Biochemist: How does a nanobody grip a surface that mixes acidic side chains, exposed backbone and greasy patches? The target is D-alanyl-D-alanine dipeptidase from Alcaligenaceae: MSSPLVVITEQTHGVKIELAYATENNFTGKLIYKHATCVLHQDAEVCLKKAVEHAKRAGLTIVIYDAYRPGKAQQKLWDFLPDDHYVTPPEKGSAHTRGVAIDLGLIDQHGNVLDMGTGFDDMTNLSHTDNADLPPHIVQNRAILLGIMLHAGFKEIKYEWWHYQLPNAFDYPLLDSDLVEVV

The starting binder is: QVQLVESGGGLVQAGASLRLSCAASGSYDDSSVRIVGWYRQAPGKQRELVAAIFNYLPIINYADSVKGRFTISRDRAKNMVYLQMNSLKPEDTAVYYCNFRFPGYVGFASSWGQGTQVTVSS

The two are predicted to dock like this:
């Protein structure tokens, strides 16, 4: 039986891929993925293609910070910060480990990342999607991302402006694949 | 940009104590520092976490191998980070690195010191 997981590339999908966990530039300070291989469940890939089209019509490019995250990688994040306010416990299972969540931002036509007020995985309250204390241009940029992603069939979560997932994410099983190799 | 300089390493006997210091200097916004940590690297092994302070959380995390023996602390007024190492064991032998993590373009940007050697003889 073939895997439901699909490899996402800059060439095939028209996105920028900058996987933070394929570098040491993540909140753990350690390399988590051996390679920058971006993978999604096929149902999330369908929605991503729509999101890319919507972004392109607005003069924007999607940049992906994370996507499918193997259970072993989720365990490493939990071991670094074992607090379920910030990291989903491995036994509960993240929407990322189901292949149906994506962490992303937007790049404008000049190659600049749109200012979202905080960076990917910044765990301050300013990263909460519904934060009311942000400057107007940040609110606008987050609203643009929200519009693109909702129109494409994703939904937001309350705590992370960068995170989008399929509406029924937790109906999807946890996946176990070596397509994303963990250090 | 922040410069980090570790000191306080050396050769000691098993059971001894050492205190490592990390002096932070240069042009940086201290309010933007998210995570401060000590890491270590033994020969032939990957760099591993020893202890981390999450500046915006009331959380300090220690590697299981050092819990109860090592204490991380920070003196923000002096721009110093410390690692008090008690009951040292030969397996604690490594180069010890100080690390500051800032918000980065993609995720976090790291600044590392050059390290200080700790050698624990049996």
């Amino acid at each position: 039986m073939s895997s439901p997981l699909v490899v996402i590339t800059e060439q095939t999908h028209g996105v920028k891929i900058e996987l933070a966990y394929a570098t040491e530039n993540n909140f753990t300070g350690k390399l988590i993925y051996k390679h920058a291989t971006c993978v999604l469940h096929q149902d999330a890939e369908v929605c991503l293609k729509k999101a890319v089209e919507h972004a392109k019509r607005a003069g924007l490019t999607i940049v992906i910070y994370d996507a499918y995250r193997p259970g072993k990688a989720q365990q490493k994040l939990w071991d670094f910060l074992p607090d379920d306010h910030y990291v989903t416990p491995p036994e509960k299972g993240s929407a990322h480990t189901r292949g149906v969540a994506i962490d992303l931002g937007l790049i404008d036509q000049h190659g600049n990342v749109l200012d979202m007020g905080t960076g990917f995985d910044d765990m301050t309250n300013l990263s909460h999607t519904d934060n009311a204390d942000l400057p107007p241009h940040i609110v606008q940029n987050r609203a643009i991302l929200l519009g693109i992603m909702l129109h494409a069939g994703f939904k937001e979560i309350k705590y992370e402006w960068w995170h989008y997932q399929l509406p029924n994410a937790f109906d999807y099983p946890l996946l176990d694949s070596d397509l994303v190799e963990v250090v | 940009q922040v410069q980090l300089v570790e000191s306080g390493g050396g050769l000691v006997q098993a059971g001894a104590s050492l205190r490592l210091s990390c002096a932070a200097s240069g042009s940086y916004d201290d309010s933007s520092v998210r995570i401060v940590g000590w890491y270590r690297q033994a020969p032939g092994k990957q760099r591993e976490l020893v202890a981390a302070i999450f500046n915006y959380l009331p959380i300090i995390n220690y590697a299981d191998s050092v819990k109860g023996r090592f204490t991380i602390s920070r003196d923000r007024a002096k721009n110093m980070v410390y690692l008090q190492m008690n009951s040292l064991k030969p397996e604690d032998t490594a180069v010890y690195y100080c690390n500051f993590r800032f918000p980065g373009y993609v995720g976090f940007a790291s600044s590392w010191g050059q390290g200080t050697q700790v050698t624990v003889s049996s």

Structural biologist: Every structure and binding verdict here comes from computation rather than experiment. Numbering is sequential along each chain.

Biochemist: In the first trial, is F54M+G107N a poorer binder?

Structural biologist: Yes, it is predicted to be poorer. In CDR2, Met54 keeps the contacts of Phe54 with target Phe80 and Leu81, while CDR3's Asn107 gains a hydrogen bond to target Thr23. Losing the aromatic ring may outweigh that gain.

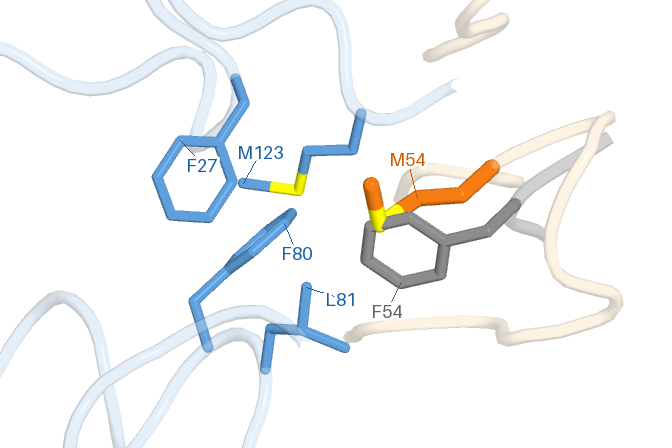
F54M near target Phe80 and Leu81, with the old side chain gray, the new orange and target residues blue. These views use one predicted model apiece and draw its polar contacts as dashes; the text follows the consensus of the predictions, so the two can differ.

Biochemist: Is the effect of R101Y+Y105R positive, negative or null?

Structural biologist: Strongly negative for predicted affinity. In CDR3, Arg101 hydrogen-bonds to the backbone of target Phe27, and Tyr105 rests against target Val113. The variant cannot be placed reliably, so its contacts are unknown.

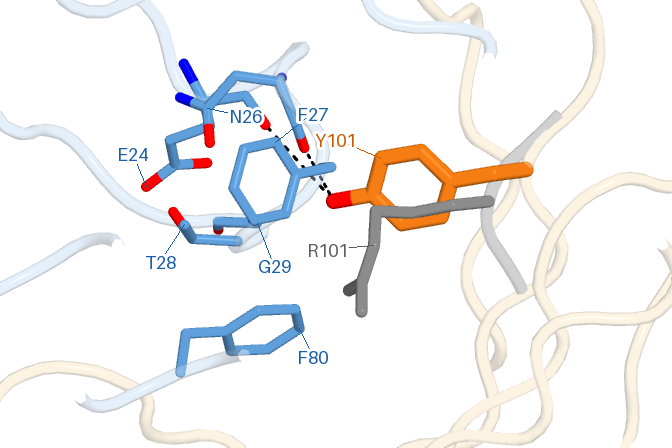
R101Y near target Phe27, Thr28 and Gly29.

Biochemist: What happens to binding with Y56S+L57N+G107R?

Structural biologist: Predicted binding falls sharply. Arg107 forms a salt bridge with target Glu18, but the small polar CDR2 replacements nearly let go of target Met123, Thr124 and Tyr86. The new charge pair apparently cannot compensate.

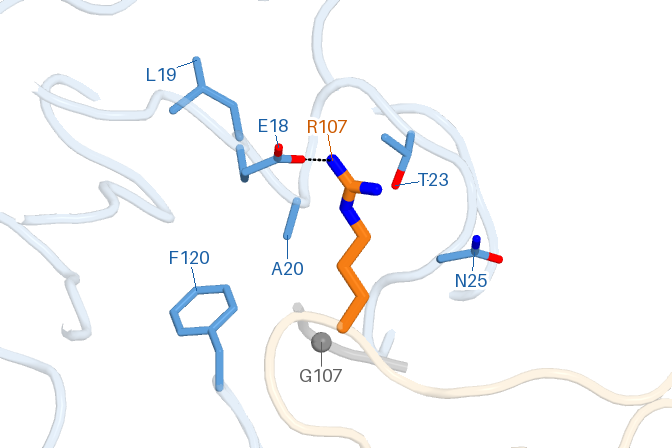
G107R near target Glu18 and Asn25.

Biochemist: Does P103N+F108T push affinity up or down?

Structural biologist: Far down, in the prediction. Binder Pro103 only grazes the target, whereas Phe108 lies against target Asn26, Phe27 and Asp121. Threonine may be too small to substitute, though no dependable pose emerges to show it.

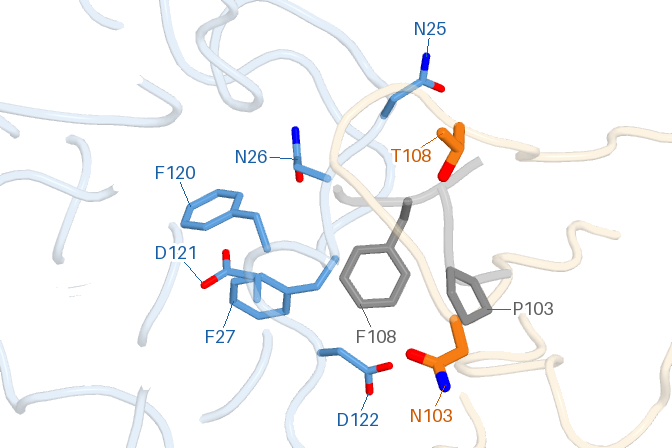
P103N+F108T laid onto the earlier design's pose, near target Phe27, Asp121 and Asp122.

Biochemist: Is F54W+Y56R+L57K poorer than the current lead?

Structural biologist: Yes, weaker binding is expected. Trp54 adds target Phe27, Lys57 keeps target Tyr86, and Arg56 keeps target Thr124 but loses Met123. Neither new positive charge finds a salt bridge, despite the acidic site.

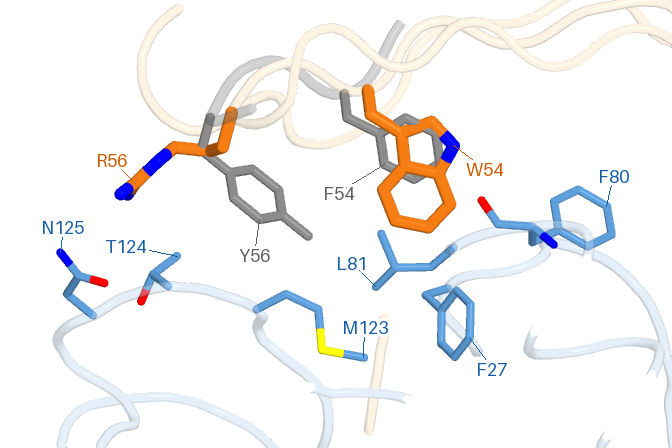
F54W+Y56R near target Phe27, Phe80 and Thr124.

Biochemist: What is the effect of Y56L+R101F+G107L?

Structural biologist: Strongly negative, as modelled. Leu107 reaches target Ala20, Asn25, Tyr65 and Phe120, where glycine offers little. However, Phe101 gives up the hydrogen bond and packing with target Phe27, and Leu56 loses target Met123. Those losses may dominate.

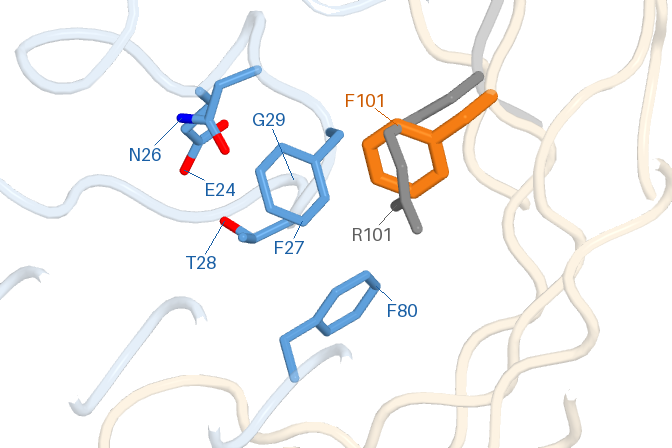
R101F near target Phe27, Thr28 and Gly29.

Biochemist: Suppose Y56D+R101L+G107F goes in. What happens?

Structural biologist: Predicted binding increases, making this the current lead. Phe107 spreads across target Glu18, Ala20, Asn25, Tyr65 and Phe120. Leu101 stays against target Phe27 without the hydrogen bond, and Tyr105 gains a bond to the backbone of target Asp115. Asp56 has no lasting contact. The new ring plausibly helps, but its contribution is not isolated.

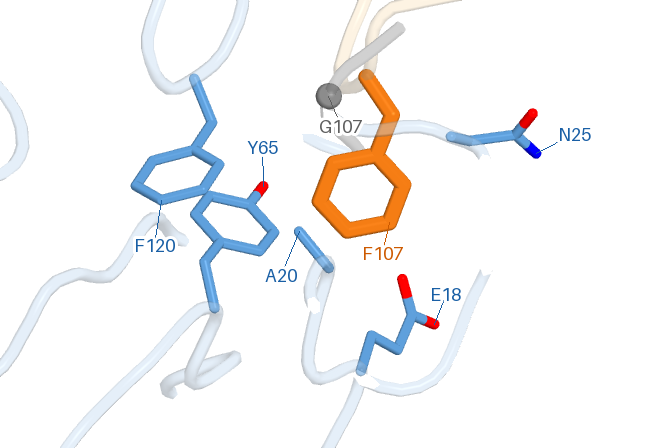
G107F near target Ala20, Tyr65 and Phe120.

Biochemist: Which way does I59L+P103M push affinity?

Structural biologist: Up, by prediction, and both replacements carry forward. In CDR2, residue 59 trades target Asp83 for Leu81, a more natural partner for a hydrocarbon. Met103 lies against target Gly119 and Asp122, perhaps covering surface that proline hardly reaches.

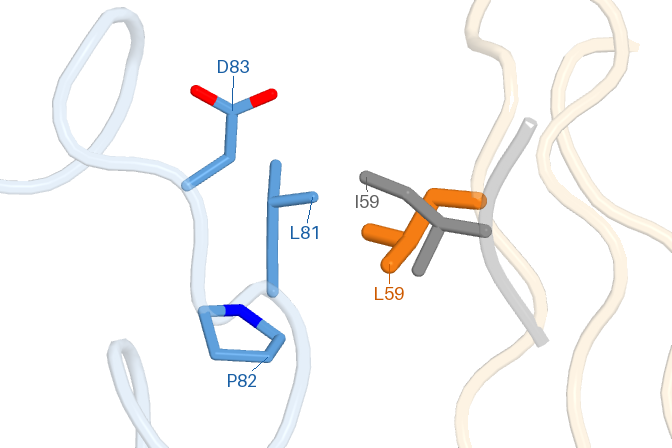
I59L near target Leu81, Pro82 and Asp83.

Biochemist: Is N55P+L101K+M103P+Y105G a poorer binder?

Structural biologist: No, it is predicted to be about equivalent, so the current lead stays. Pro55 remains off the interface, and Lys101 keeps target Phe27. Pro103 and Gly105 surrender contacts, while binder Arg34 and Ile35 regain packing, which may balance the loss.

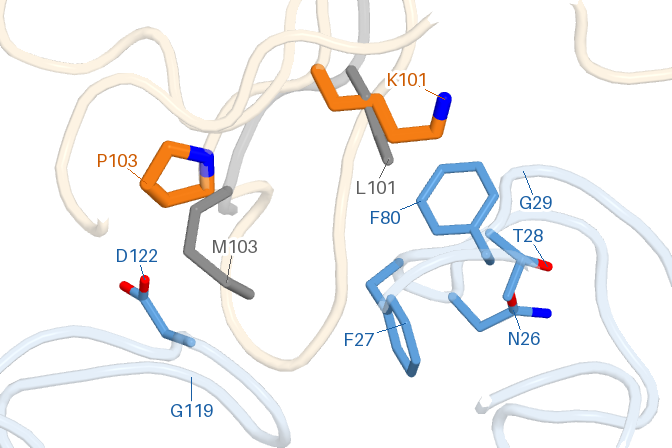
L101K+M103P near target Phe27, Gly119 and Asp122.

Biochemist: Is I35Y+F107L positive, negative or null?

Structural biologist: Strongly negative for computed affinity. In CDR1, Tyr35 touches target Phe80 as isoleucine does. Leu107 loses target Glu18 and Ala20, and binder Tyr105 loses both its hydrogen bonds to target backbone. Leucine may cover this patch less well than a flat ring.

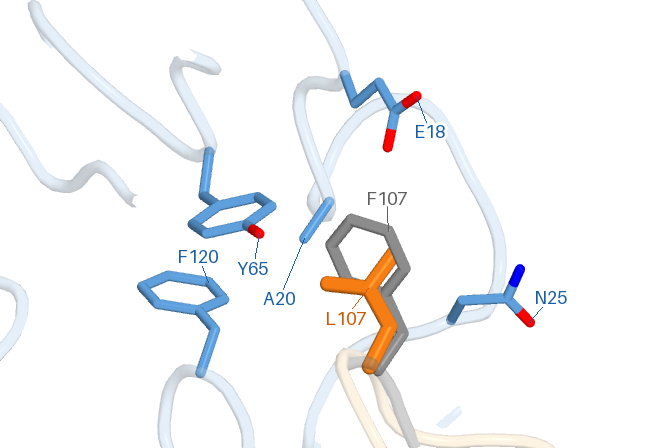
F107L near target Glu18, Ala20 and Tyr65.

Biochemist: How does binding respond to F54V+Y105W+V106M+A109V?

Structural biologist: It is expected to drop steeply. Val54 largely abandons target Phe80 and Leu81. Trp105 lacks tyrosine's hydroxyl and loses the bonds to the backbone of target Val113 and Asp115. Met106 reaches target Trp161, apparently without making up the difference, and residue 109 remains marginal.

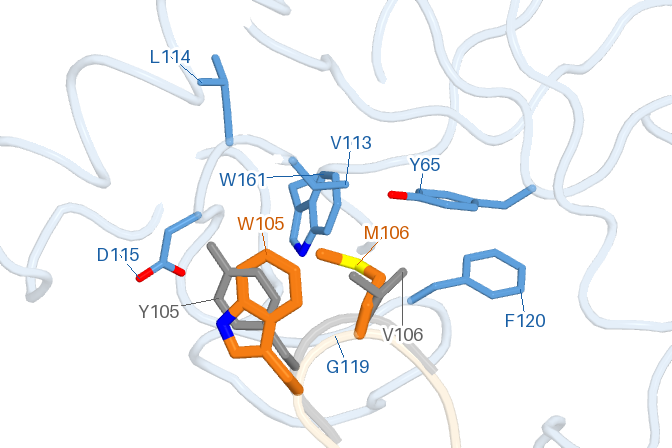
Y105W+V106M near target Tyr65, Asp115 and Trp161.

Biochemist: Does I35Q+G104A+F108R move affinity up or down?

Structural biologist: Far down, as computed. Polar side chains replace Ile35, against target Phe80, and Phe108, against target Phe27, while Ala104 could restrict the loop. Without a trustworthy pose, these are only possible causes.

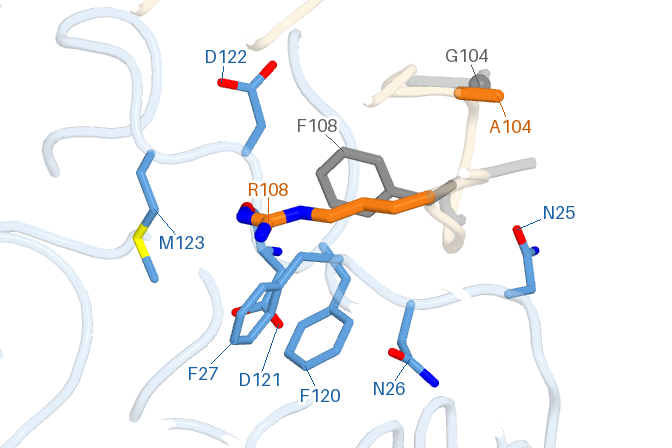
G104A+F108R near target Phe27, Asp121 and Asp122.

Biochemist: Does F107W+F108E give a poorer binder?

Structural biologist: Yes, by prediction. Trp107 leaves the patch around target Tyr65 for target Asn26, Phe27 and Asp121, the former seat of Phe108, while Glu108 only brushes target Asn25. One ring seems unable to do the work of two.

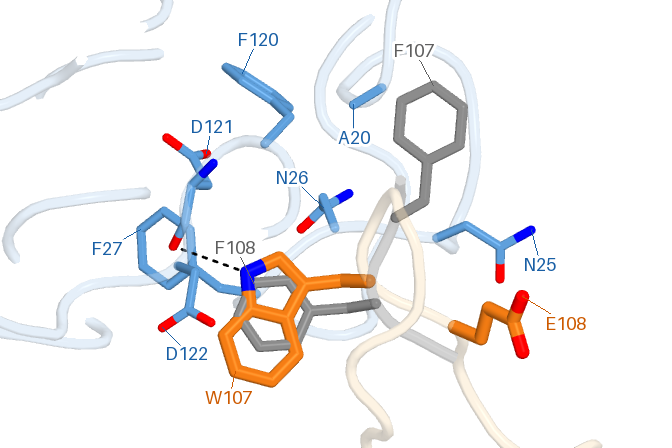
F107W+F108E near target Asn26, Phe27 and Asp121.

Biochemist: And the effect of F107P+F108Y?

Structural biologist: Strongly negative for predicted binding, with no reliable placement. Proline removes the ring that meets target Tyr65 and Phe120 and constrains the backbone. Tyr108 adds just a hydroxyl, but its effect cannot be separated.

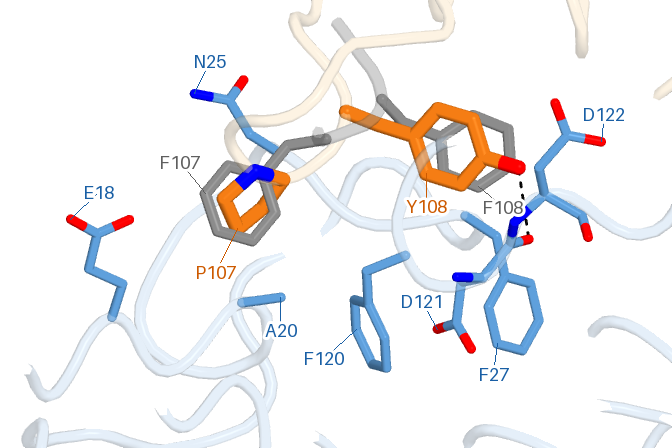
F107P+F108Y near target Ala20, Phe27 and Phe120.

Biochemist: What happens with D30E+S32L+F102I+A109S?

Structural biologist: Modelled binding increases, and all four are kept. Binder positions 30, 32 and 102 have no stable target contact before or after, and 109 only skims target Asn25. Elsewhere, Ile35 gains target Phe27, Tyr105 gains packing with target Val113, and Leu101 shifts from target Phe27 to Gly29. The replacements' own contacts do not explain the gain.

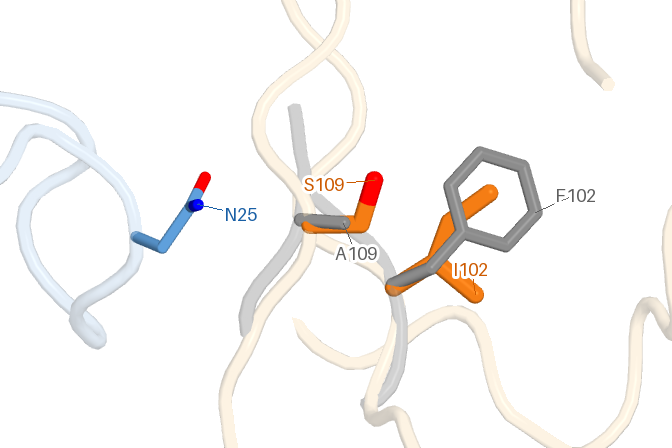
F102I+A109S, with target Asn25.

Biochemist: Which design comes out best overall?

Structural biologist: That one, which is predicted to bind far better than the start, in a confident pose. It carries D30E+S32L+Y56D+I59L+R101L+F102I+P103M+G107F+A109S: QVQLVESGGGLVQAGASLRLSCAASGSYDESLVRIVGWYRQAPGKQRELVAAIFNDLPLINYADSVKGRFTISRDRAKNMVYLQMNSLKPEDTAVYYCNFLIMGYVFFSSSWGQGTQVTVSS

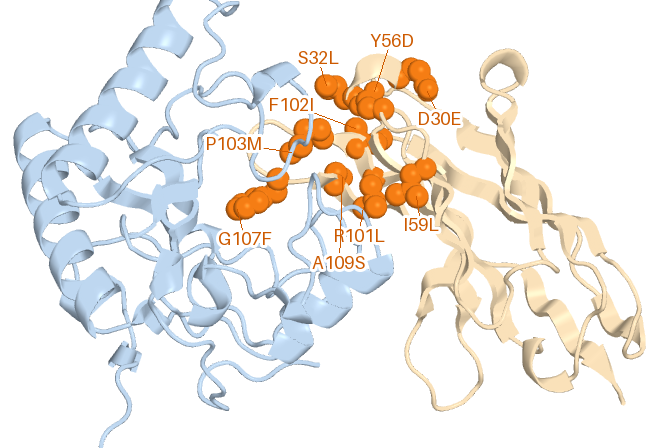
The final complex, with the target pale blue, the binder pale orange and side chains that differ from the start as orange spheres.

Biochemist: So what does this target want from a binder?

Structural biologist: The predictions favor neighboring rings in CDR3: Phe107 against target Ala20, Tyr65 and Phe120, and Phe108 against target Asn26, Phe27 and Asp121. They also favor hydrophobic cover for target Phe80 from binder Ile35, Leu49 and Phe54, with Leu57 against target Tyr86.

Most polar contacts go to target backbone: binder Tyr39 to Thr28, Asn61 to Asp79 and Phe80, Val106 to Phe120, and Tyr105 to Val113 and Asp115, although one variant holds level without that tyrosine. Binder Arg34 supplies a salt bridge to target Asp122.

The predictions disfavor variants that shrink either CDR3 ring, put a charge at 108 or replace Phe54, and no trial that adds arginine or lysine improves on its lead. Because every trial combines replacements, these preferences for single positions remain inferences.